Recognition of SecB by a helical minibinder

A binder at this site had to cover nonpolar side chains while accommodating the carboxylates and exposed backbone groups around them, which are costly to remove from water without a replacement partner. The target was the preprotein translocase subunit SecB from Hydrogenothermaceae, and the binder was a three-helix design of 82 residues. All structures and binding outcomes described here were computed, and none was measured.

Target sequence: MKAKFSQLQLKDIQIKKIILEENLQGQNRFNINIDFDPVLIETEKGKFDGLLVKIKINDRARNVKLKVSTEILALFEFSKDLNEEKKARMLLYNGLSIIYGFLRGMIFQKCSYLPPKDRIIPSINLADLIEKTIESRINKIE

Starting binder sequence: MSEKEKLVEELKELANKAIAKIDKKYAGKKKSKKYKKYQKIKNYVAKKVEEAVENLSKLSVSQIVQILMLIFALKKLLKELQ

Computed backbone of the complex, before any changes:
Amino acid sequence: MKAKFSQLQLKDIQIKKIILEENLQGQNRFNINIDFDPVLIETEKGKFDGLLVKIKINDRARNVKLKVSTEILALFEFSKDLNEEKKARMLLYNGLSIIYGFLRGMIFQKCSYLPPKDRIIPSINLADLIEKTIESRINKIE
Amino acid sequence: MSEKEKLVEELKELANKAIAKIDKKYAGKKKSKKYKKYQKIKNYVAKKVEEAVENLSKLSVSQIVQILMLIFALKKLLKELQ
């Protein structure tokens, strides 16, 4: 079966910051915190819609095998035929999924000295994360 | 009506409903912590609606994401205010 390309394409991905800490004697657990912002970035090749995503894994935990603090900027393009609401929904849901998958793959490769059980970062419920993020932001309005 | 216009009109309708319900539910309760919180929300929502209307022709996909998030938040708020 030939794969059909998505109407959302990743055009650039930049790791703006990464801190990775390993402690082989620590516990294997994952406390994952994600924040995100939709952005419009002007580049030499034009303006791109994207997501700026901050991901912290076990940031405040003690005695854990793996800590991650990272900031990732991803830029996307859309097929011209998509309506604007669908573009926005794909940017938010599919874009965030792409970025999270990139992080999971990167951590798996970088932590090659750990057995897979200690470096396979769990899948997350992105819809739940997005809903909770929205609710948190409206409750913090000043 | 374009897709952007329909989205901004939905935002306006939800914002107006939320503001009206806040004003009705908290009439005469100006000292409550919830009244003060909802006044901040009303001001924020009104400002975001004004910005969306003013920038309608120039809305980016990123800005439309923010409008969709606010529509979701307003629907949740309206359910809480019942």

In the starting model, the binder's third helix laid V61, V65 and M69 across a surface that included target F36, P38, A88, L91, L92 and I134. Its first helix met target N83, E84 and E85, while its second ran beside the target's C-terminal residues, I138 to E142. Each candidate was made from, and compared with, the best design so far, called the parent sequence.

Given K37N/S62H, binding to the target was predicted to drop sharply. Binder K37, in the second helix, had hydrogen-bonded to target N139, and binder S62, near the start of the third, to target D49 and the backbone of V39. The candidate could not be placed reliably. An imidazole may have been too bulky for the serine's niche, although either mutation could have been responsible.

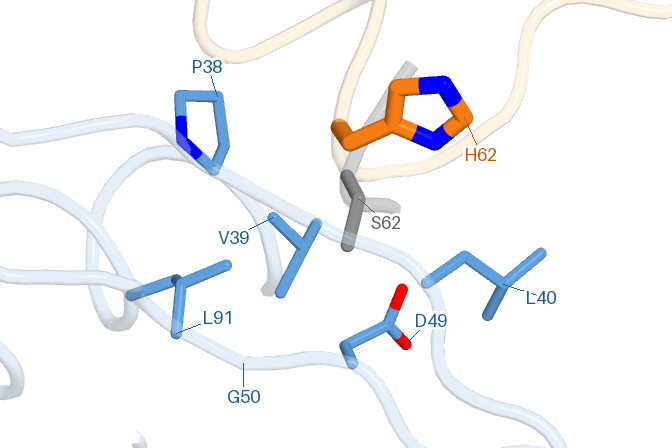
S62H beside target P38, V39 and D49, with the old side chain in gray, the new one in orange and target residues in blue. The close-ups each come from a single predicted structure, whose polar contacts are dashed; the discussion ignores those that don't recur across predictions.

On a first reading of the prediction, S60K seemed to hurt binding. Serine, in the loop before the third helix, had rested against target L40, whereas lysine found no lasting partner. The binder shifted, gaining some nonpolar contacts but losing the hydrogen bonds from its E3 and K37, which suggested that the small loop residue helped to seat the whole interface.

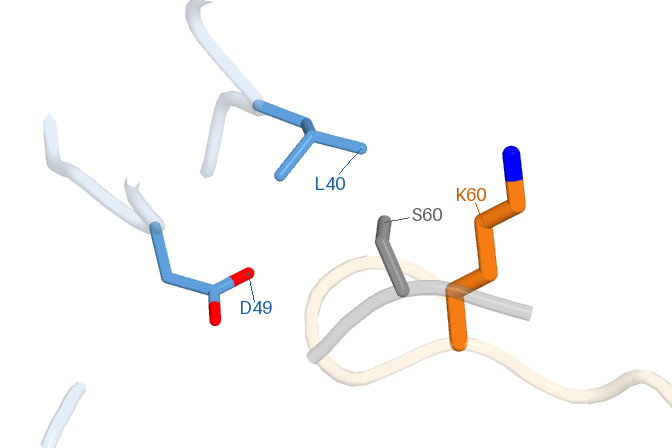
S60K with target L40 and D49.

Predicted binding after A73G was stronger. Alanine in the third helix had packed against target I138; glycine only grazed I134 and I138, while binder I41 gained contact with target I141. Removing a methyl group may have let the helices settle closer to the target, outweighing glycine's usual cost to helix stability. This candidate became the parent sequence.

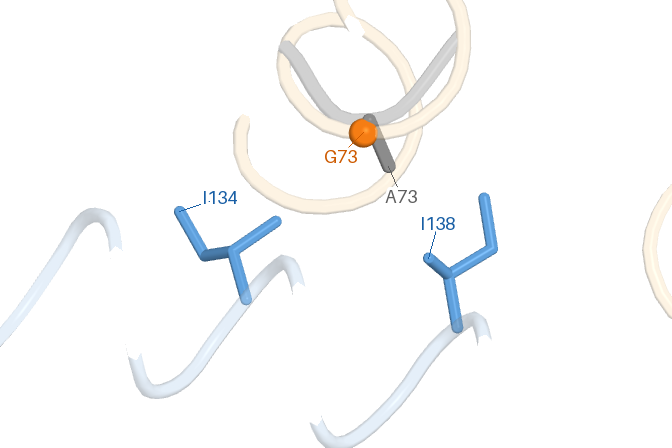
A73G with target I134 and I138.

Against the target, the E10K candidate was predicted to perform on par with the parent sequence. Glutamate in the first helix had lacked a steady partner, and lysine formed a salt bridge with target E85. However, the bridge between binder K40 and target E142 disappeared amid other rearrangements, possibly offsetting the gain. The mutation was not kept.

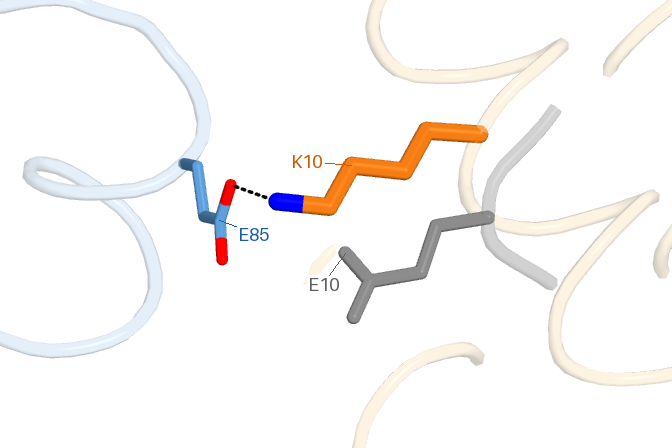
E10K near target E85, with the old binder laid onto the new pose.

Under E3L/K37L, interaction with the target was expected to be strongly disfavoured. Binder E3, in the first helix, had hydrogen-bonded to the backbone of target E84 and E85, and binder K37 to target N139. The leucines still touched target N83 and N139 respectively, but hydrocarbon side chains could not replace those bonds. Packing alone was apparently insufficient at one or both positions.

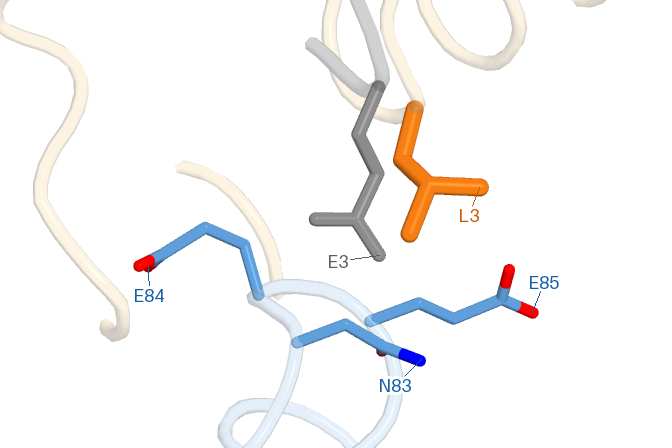
E3L with target N83, E84 and E85.

With V65W/G73Y, computed binding fell steeply. Valine in the third helix had fitted among target P38, A88, L91 and L92. Tryptophan reached target F36 and R137 but gave up A88 and L91, while tyrosine lay against target I138. Binder I41, S60 and V61 also lost contacts, as though the added rings held the surfaces apart.

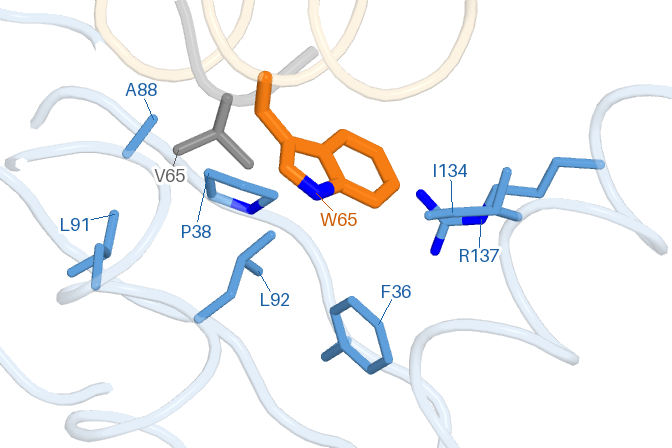
V65W among target F36, P38, A88, L91, L92 and R137.

At first sight, L74R seemed to hurt predicted binding severely. This third-helix leucine had only brushed target I138, yet the arginine candidate had no dependable placement. So slight a contact did not explain the loss; one possibility was that the charge disturbed packing within the binder itself.

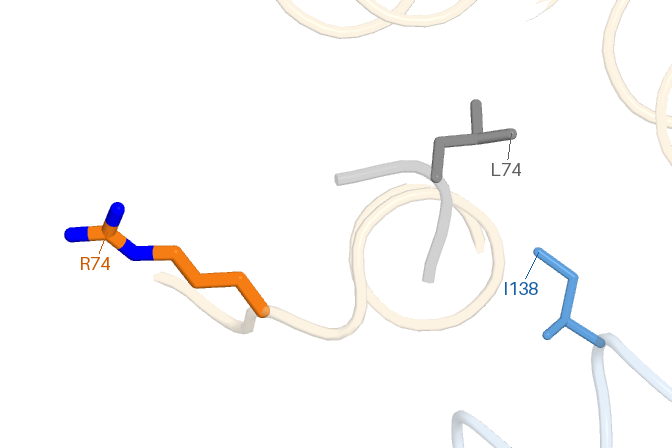
L74R near target I138, with the variant laid onto the earlier design's pose.

Modelled binding after E3S/S62A was stronger. Serine at binder position 3 kept the hydrogen bonds to the backbone of target E84 and E85, added one to the E84 side chain, and removed a negative charge from beside E85. Alanine at binder position 62 gave up the hydroxyl's bonds but retained its packing on target P38 and V39 and its backbone bond to D49. Binder L68 also moved from target E85 to A88 and R89. Relief of repulsion was a plausible cause, though neither mutation was tested alone. Both entered the parent sequence.

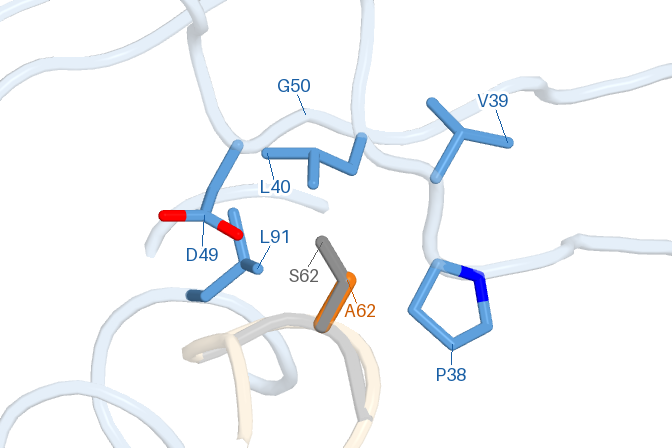
S62A with target P38, V39 and D49.

The M69D/G73L candidate performed far worse than the parent sequence in the prediction. Methionine in the third helix had lain against target F36 and I134, and glycine had left room beside target I138. No trustworthy arrangement emerged for the new pair. Burying a carboxylate on a nonpolar patch would be costly, and leucine may have added crowding.

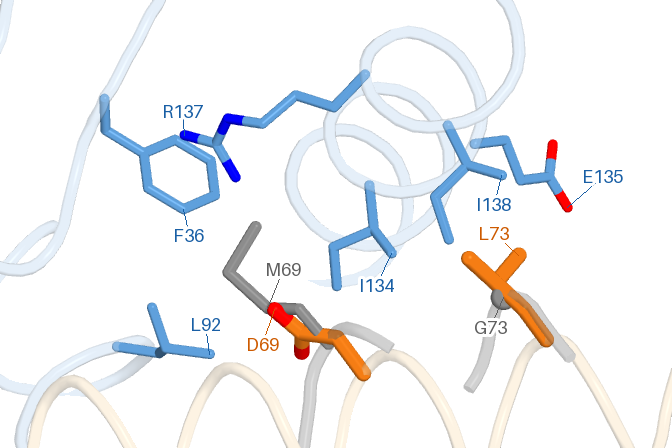
M69D/G73L with target F36, L92, I134 and I138.

Under S3E/L68Y, the interaction was predicted to be heavily disfavoured. The restored glutamate touched target N83 but made none of the serine's hydrogen bonds. In the third helix, tyrosine contacted target E85 and A88, where leucine had contacted A88 and R89. The acid's return to an acidic neighbourhood, the larger ring, or both could have accounted for the decline.

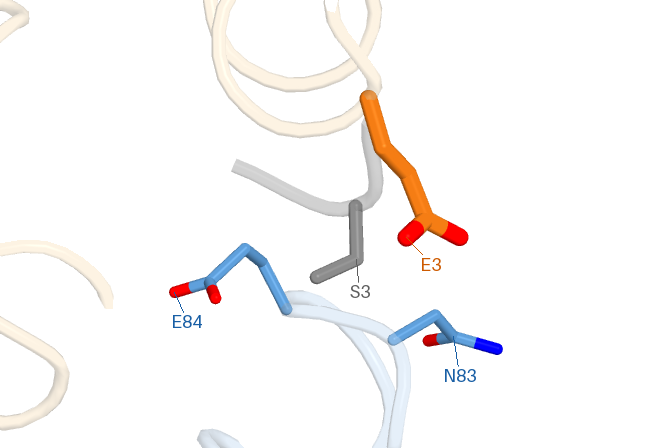
S3E near target N83 and E84, with the old binder laid onto the new pose.

Given L7F/E9Q, predicted binding rose. Both mutations lay in the first helix, where phenylalanine packed against target E85 as leucine had, and position 9 remained without a steady partner. Binder I41 regained target I138 and binder K37 bonded to the backbone of target N139, although binder S3 lost some hydrogen bonding. A broader packing face or less negative charge near an acidic target might have helped, but the contacts did not distinguish them. The pair was carried forward.

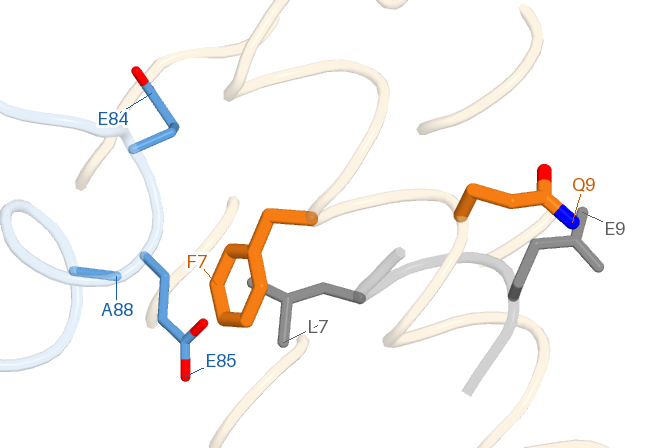
L7F/E9Q with target E84, E85 and A88.

On a brief assessment, Q66N seemed neutral for computed binding. The shorter amide in the third helix preserved both the packing on target P38 and the hydrogen bond to its backbone, and added a bond to target R137. That addition may have done little more than replace bonds to water. The parent sequence kept glutamine.

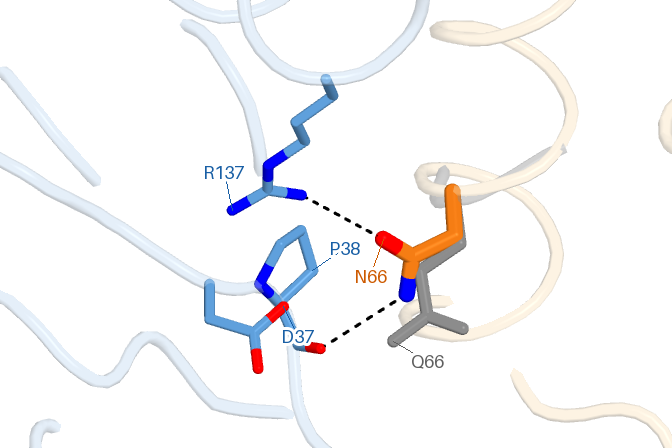
Q66N with target D37, P38 and R137.

Binding after I41V was predicted to be about the same. Valine in the second helix reached target I138 and I141 just as isoleucine had, suggesting that the extra carbon was dispensable. The mutation was not adopted.

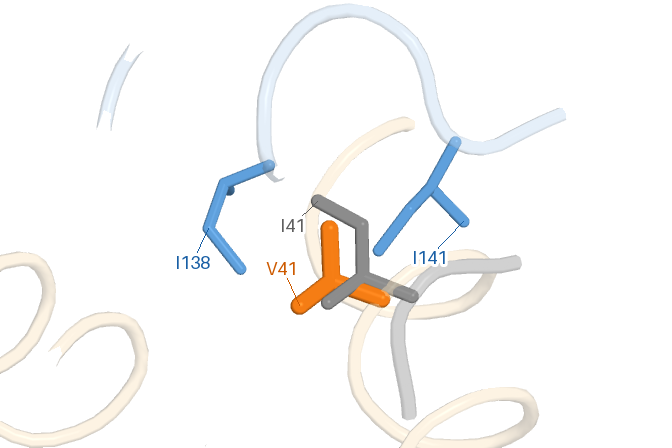
I41V with target I138 and I141.

Against the target, the modelled E10K/K37R candidate performed on par with the parent sequence. Lysine turned a like-charge approach to target E85 into a salt bridge. Arginine kept the bonds to the backbone of target N139 and I141 and added one to that of I138. As before, extra polar contacts brought no evident benefit, perhaps because water competed for them, and neither mutation was retained.

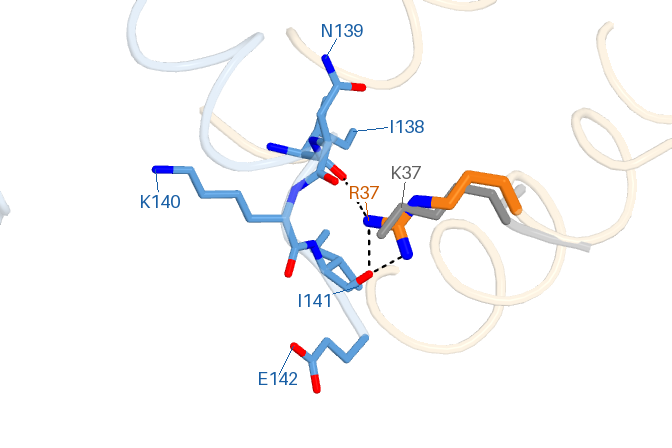
K37R with target I138, N139 and I141.

Under S3H/F7H, interaction with the target was expected to be greatly disfavoured. Histidine at binder position 3 touched target N83 but lost the bond to the E84 backbone, while histidine at position 7 met target E84 instead of E85. Farther away, binder M69 lost target P38 and R137. Changes in the first helix thus appeared to loosen the seating of the third.

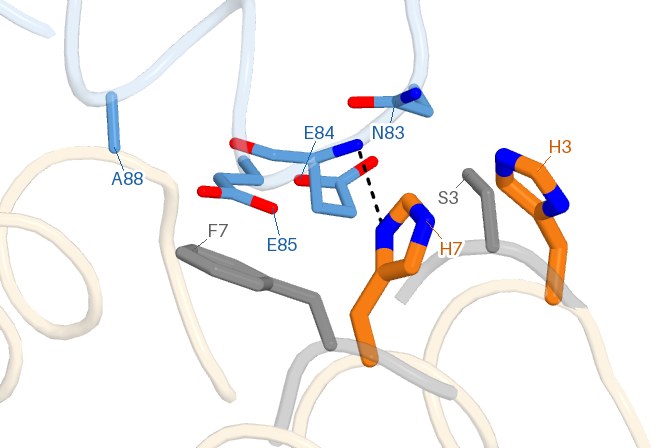
S3H/F7H with target N83, E84, E85 and A88.

With K37T/Q66I, predicted binding dropped. Threonine, presumably too short, made no lasting contact where lysine had bonded to the backbone of target N139 and I141. Isoleucine stayed against target P38 but could not reproduce glutamine's hydrogen bond to its backbone. Binder A62 and M69 also lost some packing, and the two mutations' effects could not be separated.

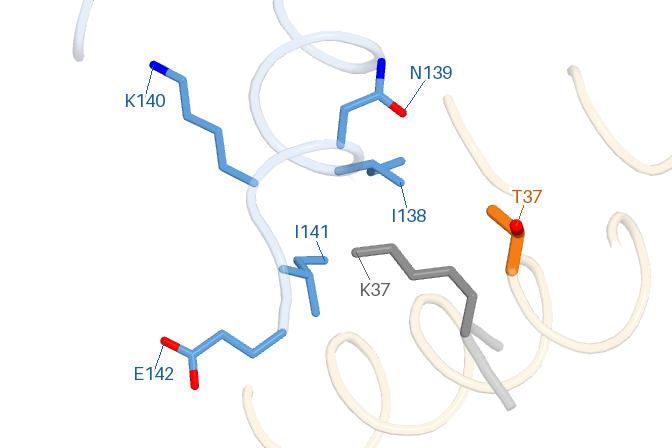
K37T with target I138, N139 and I141.

On inspection, A62S/L70A seemed to hurt predicted binding greatly. Serine recovered its hydrogen bonds to target D49 and the V39 backbone. Binder L70, also in the third helix, had only skimmed target I138 and I141, and alanine still skimmed I138, while binder M69 lost target P38. These modest changes explained the result poorly. Lost support within the binder or the cost of burying a hydroxyl may have contributed.

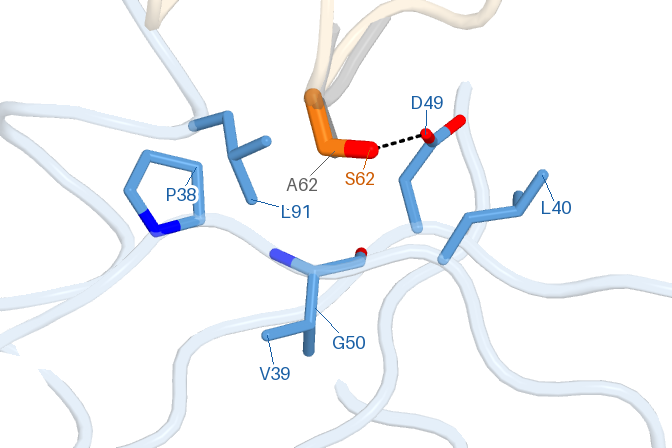
A62S with target P38, V39 and D49.

The best design overall was therefore the L7F/E9Q candidate, which carried E3S/L7F/E9Q/S62A/A73G relative to the start. It was predicted to bind far better than the starting design, with a confidently modelled interface.

Final binder sequence: MSSKEKFVQELKELANKAIAKIDKKYAGKKKSKKYKKYQKIKNYVAKKVEEAVENLSKLSVAQIVQILMLIFGLKKLLKELQ

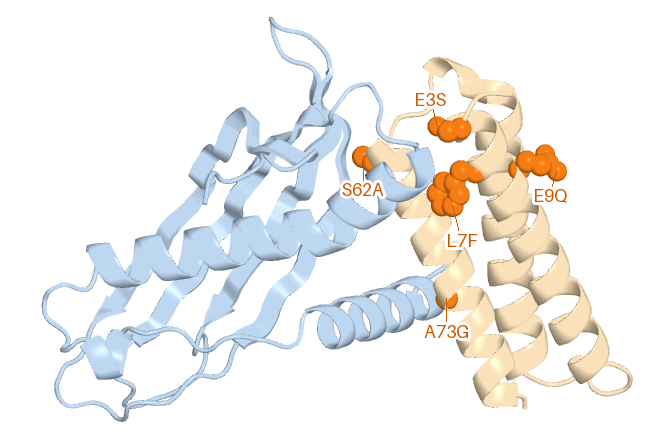
The final complex, with the target in pale blue, the binder in pale orange and the side chains that differ from the start as orange spheres.

Taken together, the predictions favoured a closely fitting, nonpolar face on the third helix. Binder V61 and V65 covered the region around target A88 and L91, binder M69 spanned target F36, P38, L92 and I134, and binder F72 also met I134. Small residues suited the flanking positions, with serine at binder position 60, alanine at 62 and glycine at 73. Candidates with greater bulk at 62, 65, 68 or 73, or an acid at 69, fared much worse, although each carried a second mutation. The leucines at 70 and 74 appeared worth keeping despite their slight contact with the target.

At the edges, the predictions favoured a small, uncharged hydrogen-bonding residue at binder position 3, facing the backbone of target E84, and phenylalanine at 7 together with glutamine at 9. They also favoured a long basic side chain at binder position 37 to reach the target's C-terminal backbone, an aliphatic one at 41, and an amide at 66 beside target P38. Candidates that exchanged these polar anchors for hydrocarbon lost ground, while those that merely added a peripheral salt bridge or hydrogen bond left predicted binding about where it had been.